# Side-chain changes in a nanobody against a HalOD1 domain

The site on this HalOD1 output domain-containing protein, from an unclassified Haladaptatus, combines acidic side chains, a hydrophobic patch and an exposed strand edge. A binder must complement the charges and cover the nonpolar surface while satisfying backbone hydrogen bonds. All structures and binding effects here were computed, and none was tested experimentally.

Target sequence: MHNSPPGQKGTPTRITPEEASSVVSAVVAAVTKDNGTKPETTLYEAIDPDALEDLYEHGRQKVTFEYADHKVTIHPDKTVVASKLST

Starting nanobody: QVQLQESGGGLVQAGGSLRLSCAASGTLPRVNLMGWYRQAPGKERELVAGIISPNALAYADSVKGRFTISRDNAKNTVYLQMNSLKPEDTAVYYCAVLIRLSPPGRILKRYWGQGTQVTVSS

Computed backbone of the complex, before any changes:
Amino acid sequence: MHNSPPGQKGTPTRITPEEASSVVSAVVAAVTKDNGTKPETTLYEAIDPDALEDLYEHGRQKVTFEYADHKVTIHPDKTVVASKLST
Amino acid sequence: QVQLQESGGGLVQAGGSLRLSCAASGTLPRVNLMGWYRQAPGKERELVAGIISPNALAYADSVKGRFTISRDNAKNTVYLQMNSLKPEDTAVYYCAVLIRLSPPGRILKRYWGQGTQVTVSS
């Protein structure tokens, strides 16, 4: 598992399911760590957090979306990866 | 209160394509997720593709690059374009919606369609 310093361009930040209390909190944590500060944009403008939690309580899937100038990927094991968008 | 009408399943040869449709009607409060699940014999029902409000996309890894979910909000309809079909895609495909029923709470209810069979022959 590769752990690069947070905030570097082209180096994704990951939060494992053990590092956060929920998949929603893991998304916010991953973007905050990659960004260096808590984002101004609220998560529910990008993805409904209740639906996201429900989905991961009942299944294993890959979810991708954009949030606060980041590409966010949530893996089937609930690992969250955030990386800064190129432009 | 919610009715889901699925269509587009059938028998197709490997490498072929199918397009599934699911129209939702009835009393439709805010839809939190709409999409497709599938269940093959002897396996658990799994998400294939979904749209999570407002616009987030979910896909099973097994269908990445081959299936595309899209929607028509005016018709409350989602579509699943299935390309490069493989025998392992054989399953009953179910449309599903996740709807918030209570304004102050986080009470979500999932509704299922009747399912449509997709069979991919080798």
């Amino acid at each position: 598992m590769h752990n690069s310093p947070p905030g570097q361009k082209g180096t994704p930040t990951r939060i494992t399911p053990e590092e956060a209390s929920s998949v929603v909190s893991a998304v916010v944590a991953a973007v905050t760590k990659d960004n260096g500060t808590k984002p101004e944009t609220t998560l529910y403008e990008a993805i409904d957090p209740d639906a996201l939690e429900d989905l991961y309580e009942h299944g294993r899937q890959k979810v991708t979306f954009e949030y606060a100038d980041h590409k966010v990927t949530i893996h089937p094991d609930k690992t969250v990866v955030a990386s800064k968008l190129s432009t | 209160q919610v009715q889901l009408q699925e269509s587009g399943g059938g028998l197709v040869q490997a490498g072929g394509s199918l397009r599934l449709s699911c129209a939702a009607s009835g009393t439709l409060p805010r839809v939190n997720l709409m999409g497709w699940y599938r269940q093959a014999p002897g396996k658990e029902r799994e998400l294939v593709a979904g749209i999570i409000s407002p616009n987030a996309l979910a896909y099973a890894d097994s269908v990445k690059g081959r299936f595309t979910i899209s929607r028509d909000n005016a018709k409350n309809t989602v579509y699943l374009q299935m390309n490069s079909l493989k025998p392992e895609d054989t399953a009953v495909y179910y449309c599903a919606v996740l709807i918030r029923l209570s304004p102050p709470g986080r009470i979500l209810k999932r509704y299922w369609g009747q399912g449509t069979q997709v069979t991919v022959s080798s």

Numbering is sequential along each chain and follows no antibody scheme. Initially, the binder's CDR2 ran along target Lys62 to Thr64 and met target Ile47, while its CDR3 arginines paired with target Asp48, Asp50 and Asp54. Each step was compared with the current lead, the best design up to that point.

## Step 1: G105S

For the G105S variant, predicted binding strength grew, and it became the current lead. Neither glycine nor serine at this CDR3 position made steady contact with the target, so the contacts did not explain the gain.

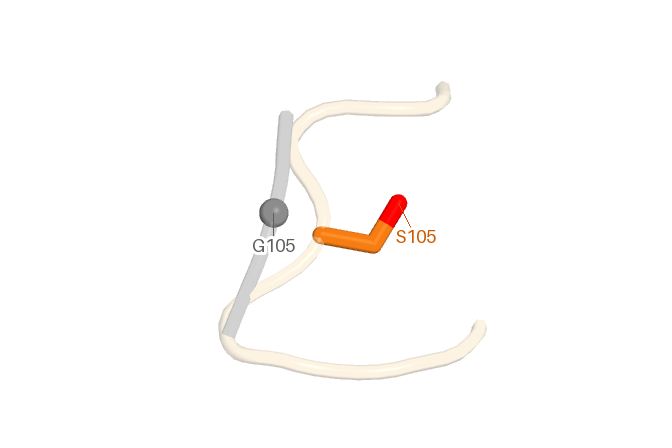
G105S, with no target residue near enough to draw; close-ups show old side chains in gray, new ones in orange and target residues in blue. Dashes in these pictures mark polar contacts in a single prediction; the text follows the consensus of the predictions, so the two can differ.

## Step 2: I52F and L57I

With I52F and L57I in CDR2, the binder was predicted to bind worse, and both were dropped. Phe52 kept target Ile47 and reached Ala51, but lost Leu55 and Val63. Binder positions 57 and 59 lost their backbone hydrogen bonds to target Thr64 and Lys62, although binder Asp61 gained one to Lys62. Either change may have disturbed the strand pairing.

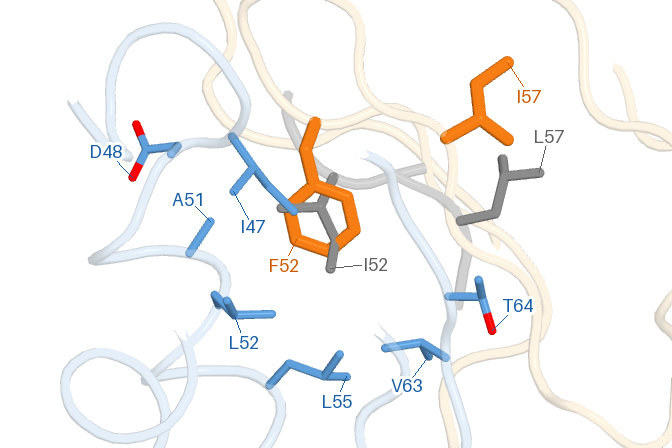
I52F and L57I beside target Ile47, Ala51, Leu55, Val63 and Thr64.

## Step 3: P54V and A56G

P54V and A56G together brought a modeled gain in binding, and both were carried forward. In CDR2, Pro54 had rested against target Glu45, Ala46 and Ile47. Val54 contacted only Ala46 but added a backbone hydrogen bond to it, plausibly using the amide hydrogen that proline lacks. Gly56 only grazed target Ile47 and Phe65, where alanine had packed. The two contributions could not be separated here.

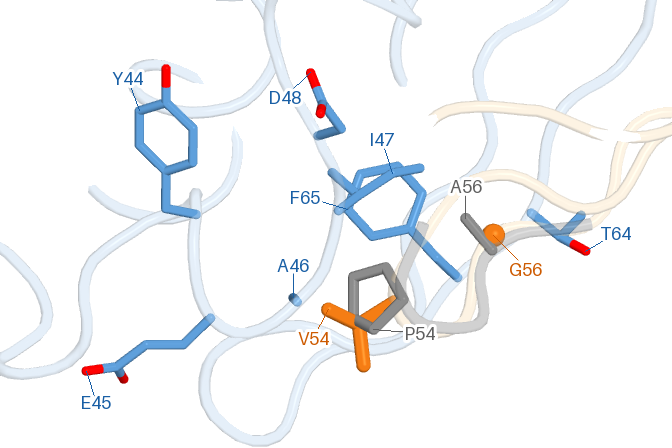
P54V and A56G near target Glu45, Ala46, Ile47 and Phe65.

## Step 4: G56Q and L108M

After G56Q and L108M, predicted binding moved sharply downward, and neither was kept. Binder Gly56 had lain near target Ile47, Thr64 and Phe65, and CDR3 Leu108 against target Asp50. The variant could not be placed reliably on the target. Crowding by glutamine was one possible cause.

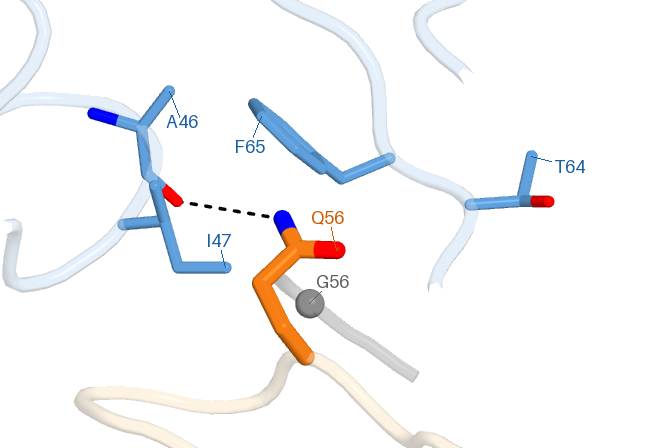
G56Q with target Ala46, Ile47, Thr64 and Phe65.

## Step 5: L57D and L108G

For the L57D and L108G variant, computed binding strength persisted, and the lead stood. Binder Asp57 kept the hydrogen bond to target Thr64, which uses only backbone atoms. Gly108 lost contact with target Asp50, and binder Arg100 lost its salt bridge there. New contacts, including those between binder Asn55 and target Glu66, may have compensated.

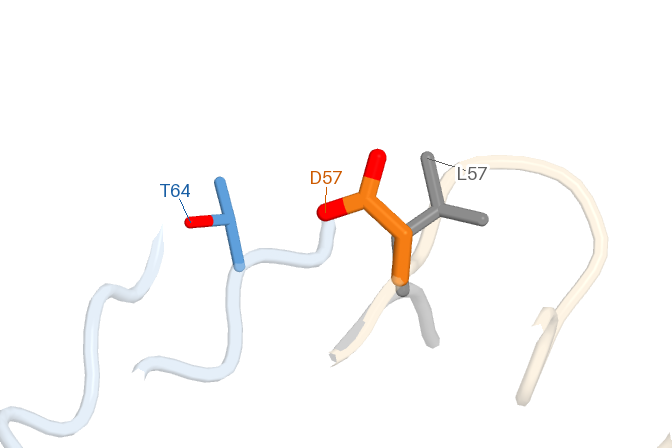
L57D opposite target Thr64.

## Step 6: N55A

With N55A in place, the binder was expected to bind about the same, and the change was not retained. CDR2 Asn55 had hydrogen-bonded to the backbone of target Ala46 and Glu66, whereas alanine merely brushed Thr64. Those bonds apparently offered little net benefit, perhaps because water could replace them.

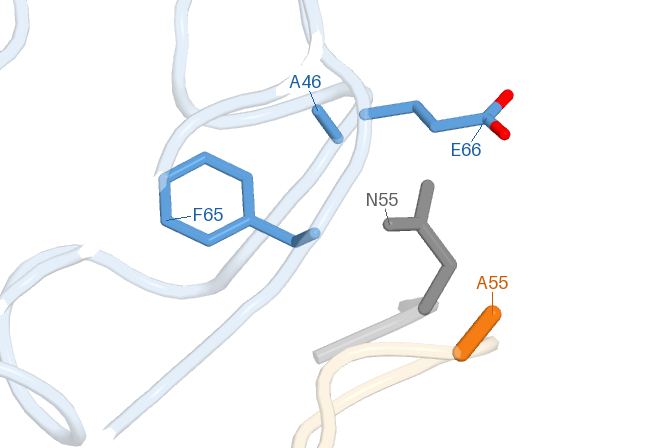
N55A near target Ala46, Phe65 and Glu66.

## Step 7: I52A and Y59S

I52A and Y59S caused a large predicted loss and were discarded. Binder Ile52 had spanned target Ile47, Leu55 and Val63, but alanine reached only Ile47. Ser59 preserved the backbone bond to target Lys62. Reduced hydrophobic burial was a likely explanation, although removal of the tyrosine ring could also have mattered.

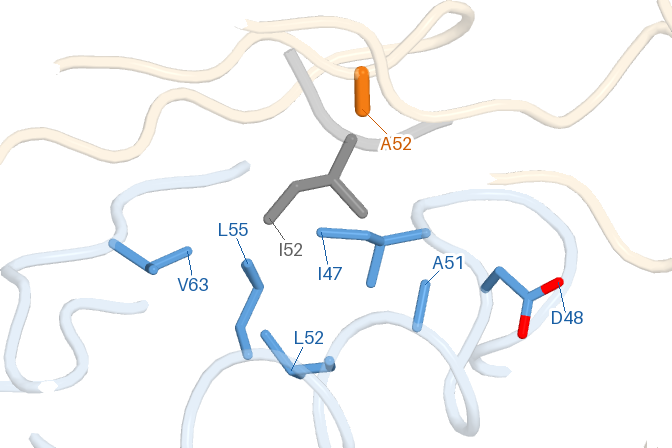
I52A facing target Ile47, Leu55 and Val63.

## Step 8: V54P and A58N

Modeled binding fell steeply after V54P and A58N, leaving the lead unchanged. Binder Pro54 regained its contacts with target Glu45 and Ile47 but gave up the backbone bond to Ala46. Asn58 pressed a polar side chain against target Val63, which alanine had only skimmed. Both effects could have been costly.

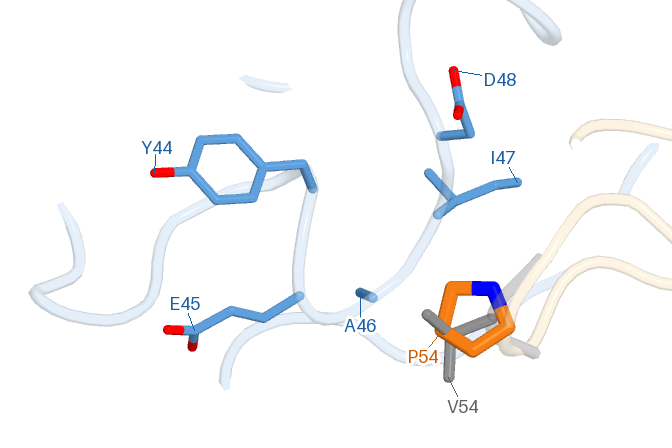
V54P alongside target Glu45, Ala46 and Ile47.

## Step 9: N55S

For the N55S variant, predicted affinity held roughly steady, and the lead kept asparagine. Binder Ser55 lost the hydrogen bonds to target Ala46 and Glu66 and made only faint contacts. As with alanine, those bonds appeared dispensable.

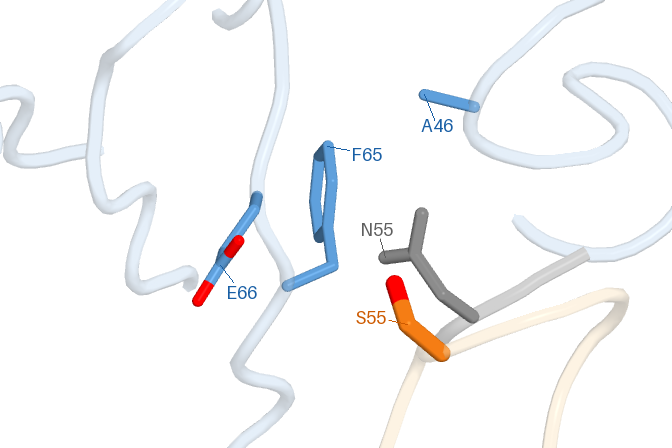
N55S near target Ala46, Phe65 and Glu66.

## Step 10: S53K and A58Q

With S53K and A58Q, the binder was predicted to bind far worse, and both were dropped. CDR2 Ser53 had shared a backbone bond with target Asp48, and binder Ala58 had sat near target Leu55 and Val63. No dependable complex emerged. Either longer side chain may have lacked room, even though lysine's charge complemented the acidic surface.

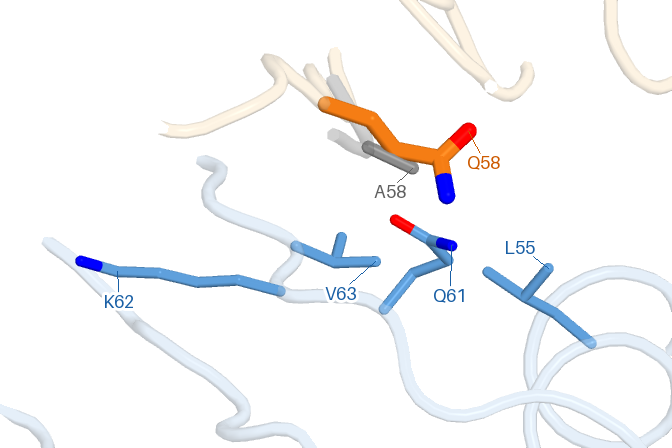
A58Q with target Leu55, Gln61, Lys62 and Val63.

## Step 11: G56L

G56L alone produced a large computed loss and was not kept. The model found no convincing binding arrangement. Although target Ile47 and Phe65 offered hydrophobic partners, the space beside binder Gly56 was probably too tight for leucine, or the loop needed glycine's backbone freedom.

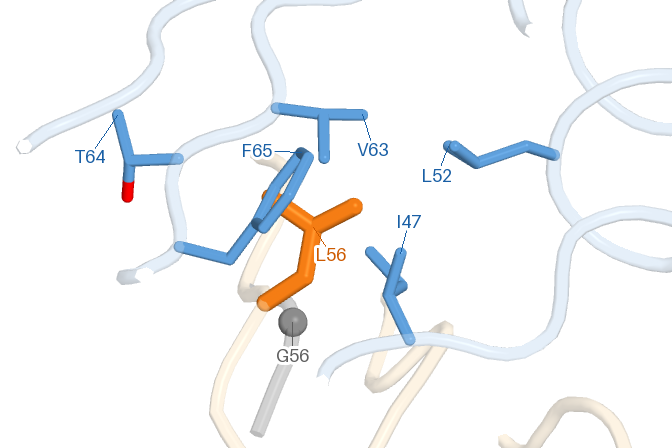
G56L laid onto the earlier design's pose, near target Ile47, Thr64 and Phe65.

## Step 12: N55V and L108H

After N55V and L108H, predicted binding dropped far below that of the lead, which stood. Binder Val55 lost asparagine's hydrogen bonds, as the tolerated alanine and serine had. His108 stayed against target Asp50 and hydrogen-bonded to Asp48, while binder Arg100 lost its salt bridges to both. Histidine may have displaced the arginine, though strain from the branched valine could not be excluded.

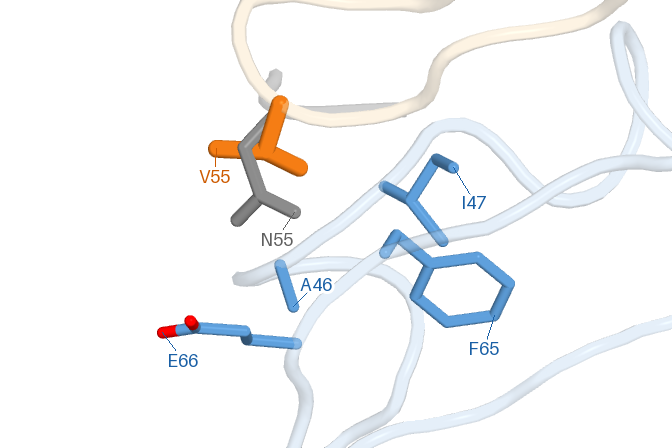
N55V near target Ala46, Ile47, Phe65 and Glu66.

## Step 13: S53G

For the S53G variant, modeled binding strength rose, making it the current lead. Binder Gly53 lost the backbone bond to target Asp48 and lay loosely beside Ala46 and Ile47. Binder Leu108 gained target Ala51, while binder Ile52 lost target Leu55 and Val63. These contacts did not account for the gain, although glycine may have let CDR2 settle with less strain.

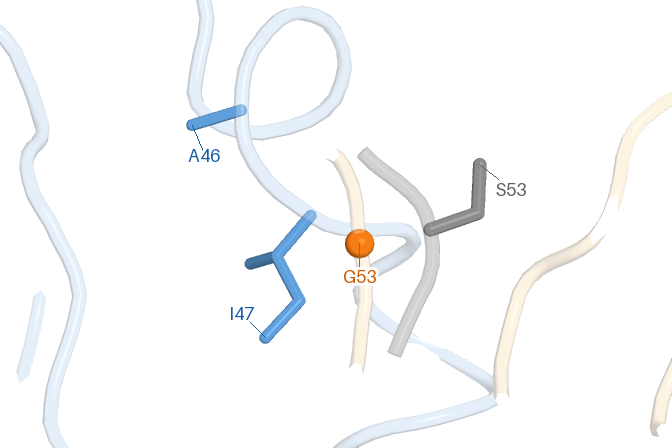
S53G beside target Ala46 and Ile47.

## Step 14: I52R

With I52R in place, expected binding was much weaker, and isoleucine stayed. Binder Ile52 had nestled against target Ile47 and Leu52, whereas the arginine variant had no well-defined pose. A long, charged side chain was probably ill suited to this nonpolar patch, despite the nearby aspartates.

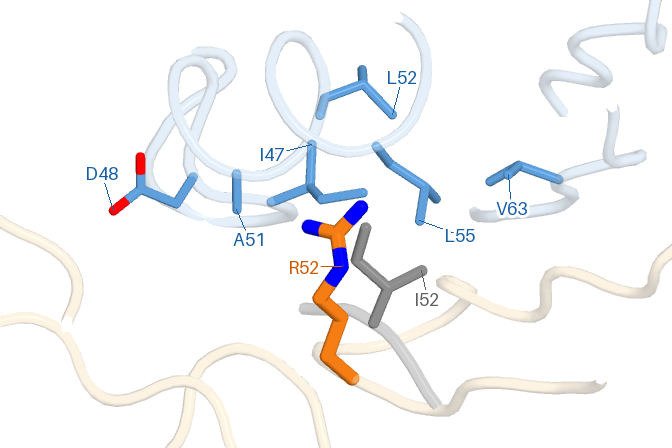
I52R laid onto the earlier design's pose, near target Ile47, Asp48, Leu52 and Val63.

## Step 15: G56L

G56L, now made alongside Gly53, gave a large predicted loss and was discarded. Binder Gly56 had lightly touched target Thr64 and Phe65. Leucine packed against target Ile47 and Phe65, but with the binder in a different pose, suggesting that the previous one could not accommodate it.

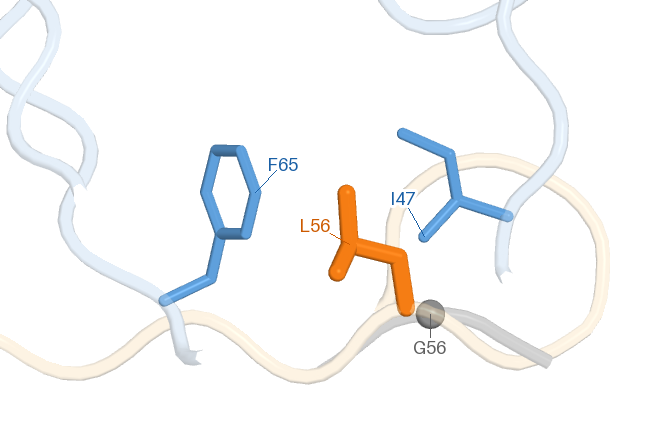
G56L near target Ile47 and Phe65, with the old binder laid onto the new pose.

## Step 16: L28I

After L28I, computed binding moved neither up nor down appreciably, and the lead was retained. Neither isomer at this CDR1 position made lasting contact with the target, consistent with the neutral result.

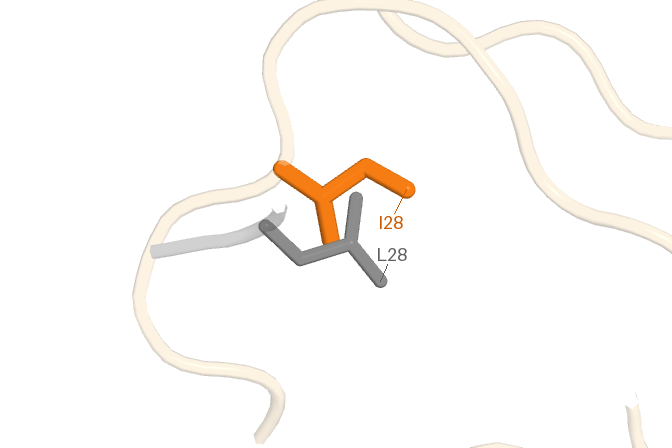
L28I, with no target residue close enough to draw.

## Step 17: G56A

For the G56A variant, predicted binding strength shrank markedly, and glycine stayed. Binder Ala56 restored packing with target Ile47 and Phe65, but binder Val54 lost both its backbone bond and its packing with target Ala46. Even a methyl group apparently shifted the loop, suggesting that Gly56 enabled the Val54 interaction.

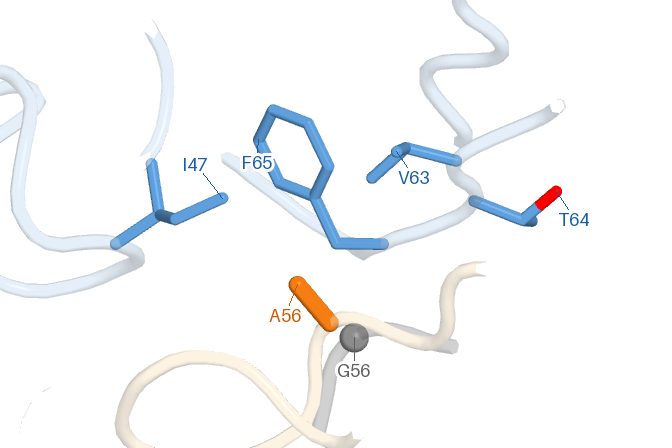
G56A near target Ile47, Val63, Thr64 and Phe65.

## The final design and the requirements of the site

The best design came from step 13 and carried S53G, P54V, A56G and G105S. Its interface was modeled with confidence, and it was predicted to bind far better than the starting nanobody.

Final sequence: QVQLQESGGGLVQAGGSLRLSCAASGTLPRVNLMGWYRQAPGKERELVAGIIGVNGLAYADSVKGRFTISRDNAKNTVYLQMNSLKPEDTAVYYCAVLIRLSPPSRILKRYWGQGTQVTVSS

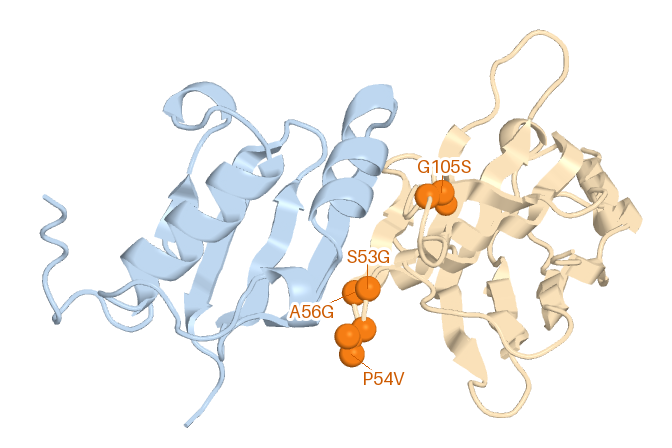
The final complex, with the target in pale blue, the binder in pale orange and side chains that differ from the start as orange spheres.

The predictions favored a compact CDR2 that bonded through its backbone, with binder Val54, Leu57 and Tyr59 paired to target Ala46, Thr64 and Lys62. Glycine was preferred at binder positions 53 and 56, and serine at 105 for reasons that remained unclear. Position 55 tolerated alanine or serine.

The hydrophobic patch appeared to suit medium-sized aliphatic side chains, with binder Ile52 against target Ile47 and Leu52, framework Leu47 against target Leu55, and Leu98 and Leu108 against target Ala51. Binder Arg100 formed salt bridges with target Asp48 and Asp50, Arg110 formed one with Asp54, and Arg30 hydrogen-bonded to target Tyr44, although these arginines were never varied.

The predictions argued most clearly against adding a side chain at binder position 56 or placing arginine at 52. Paired changes also cautioned, less conclusively, against alanine or phenylalanine at 52, lysine at 53, proline at 54, larger polar residues at 58, and changes that cost Arg100 both of its salt bridges.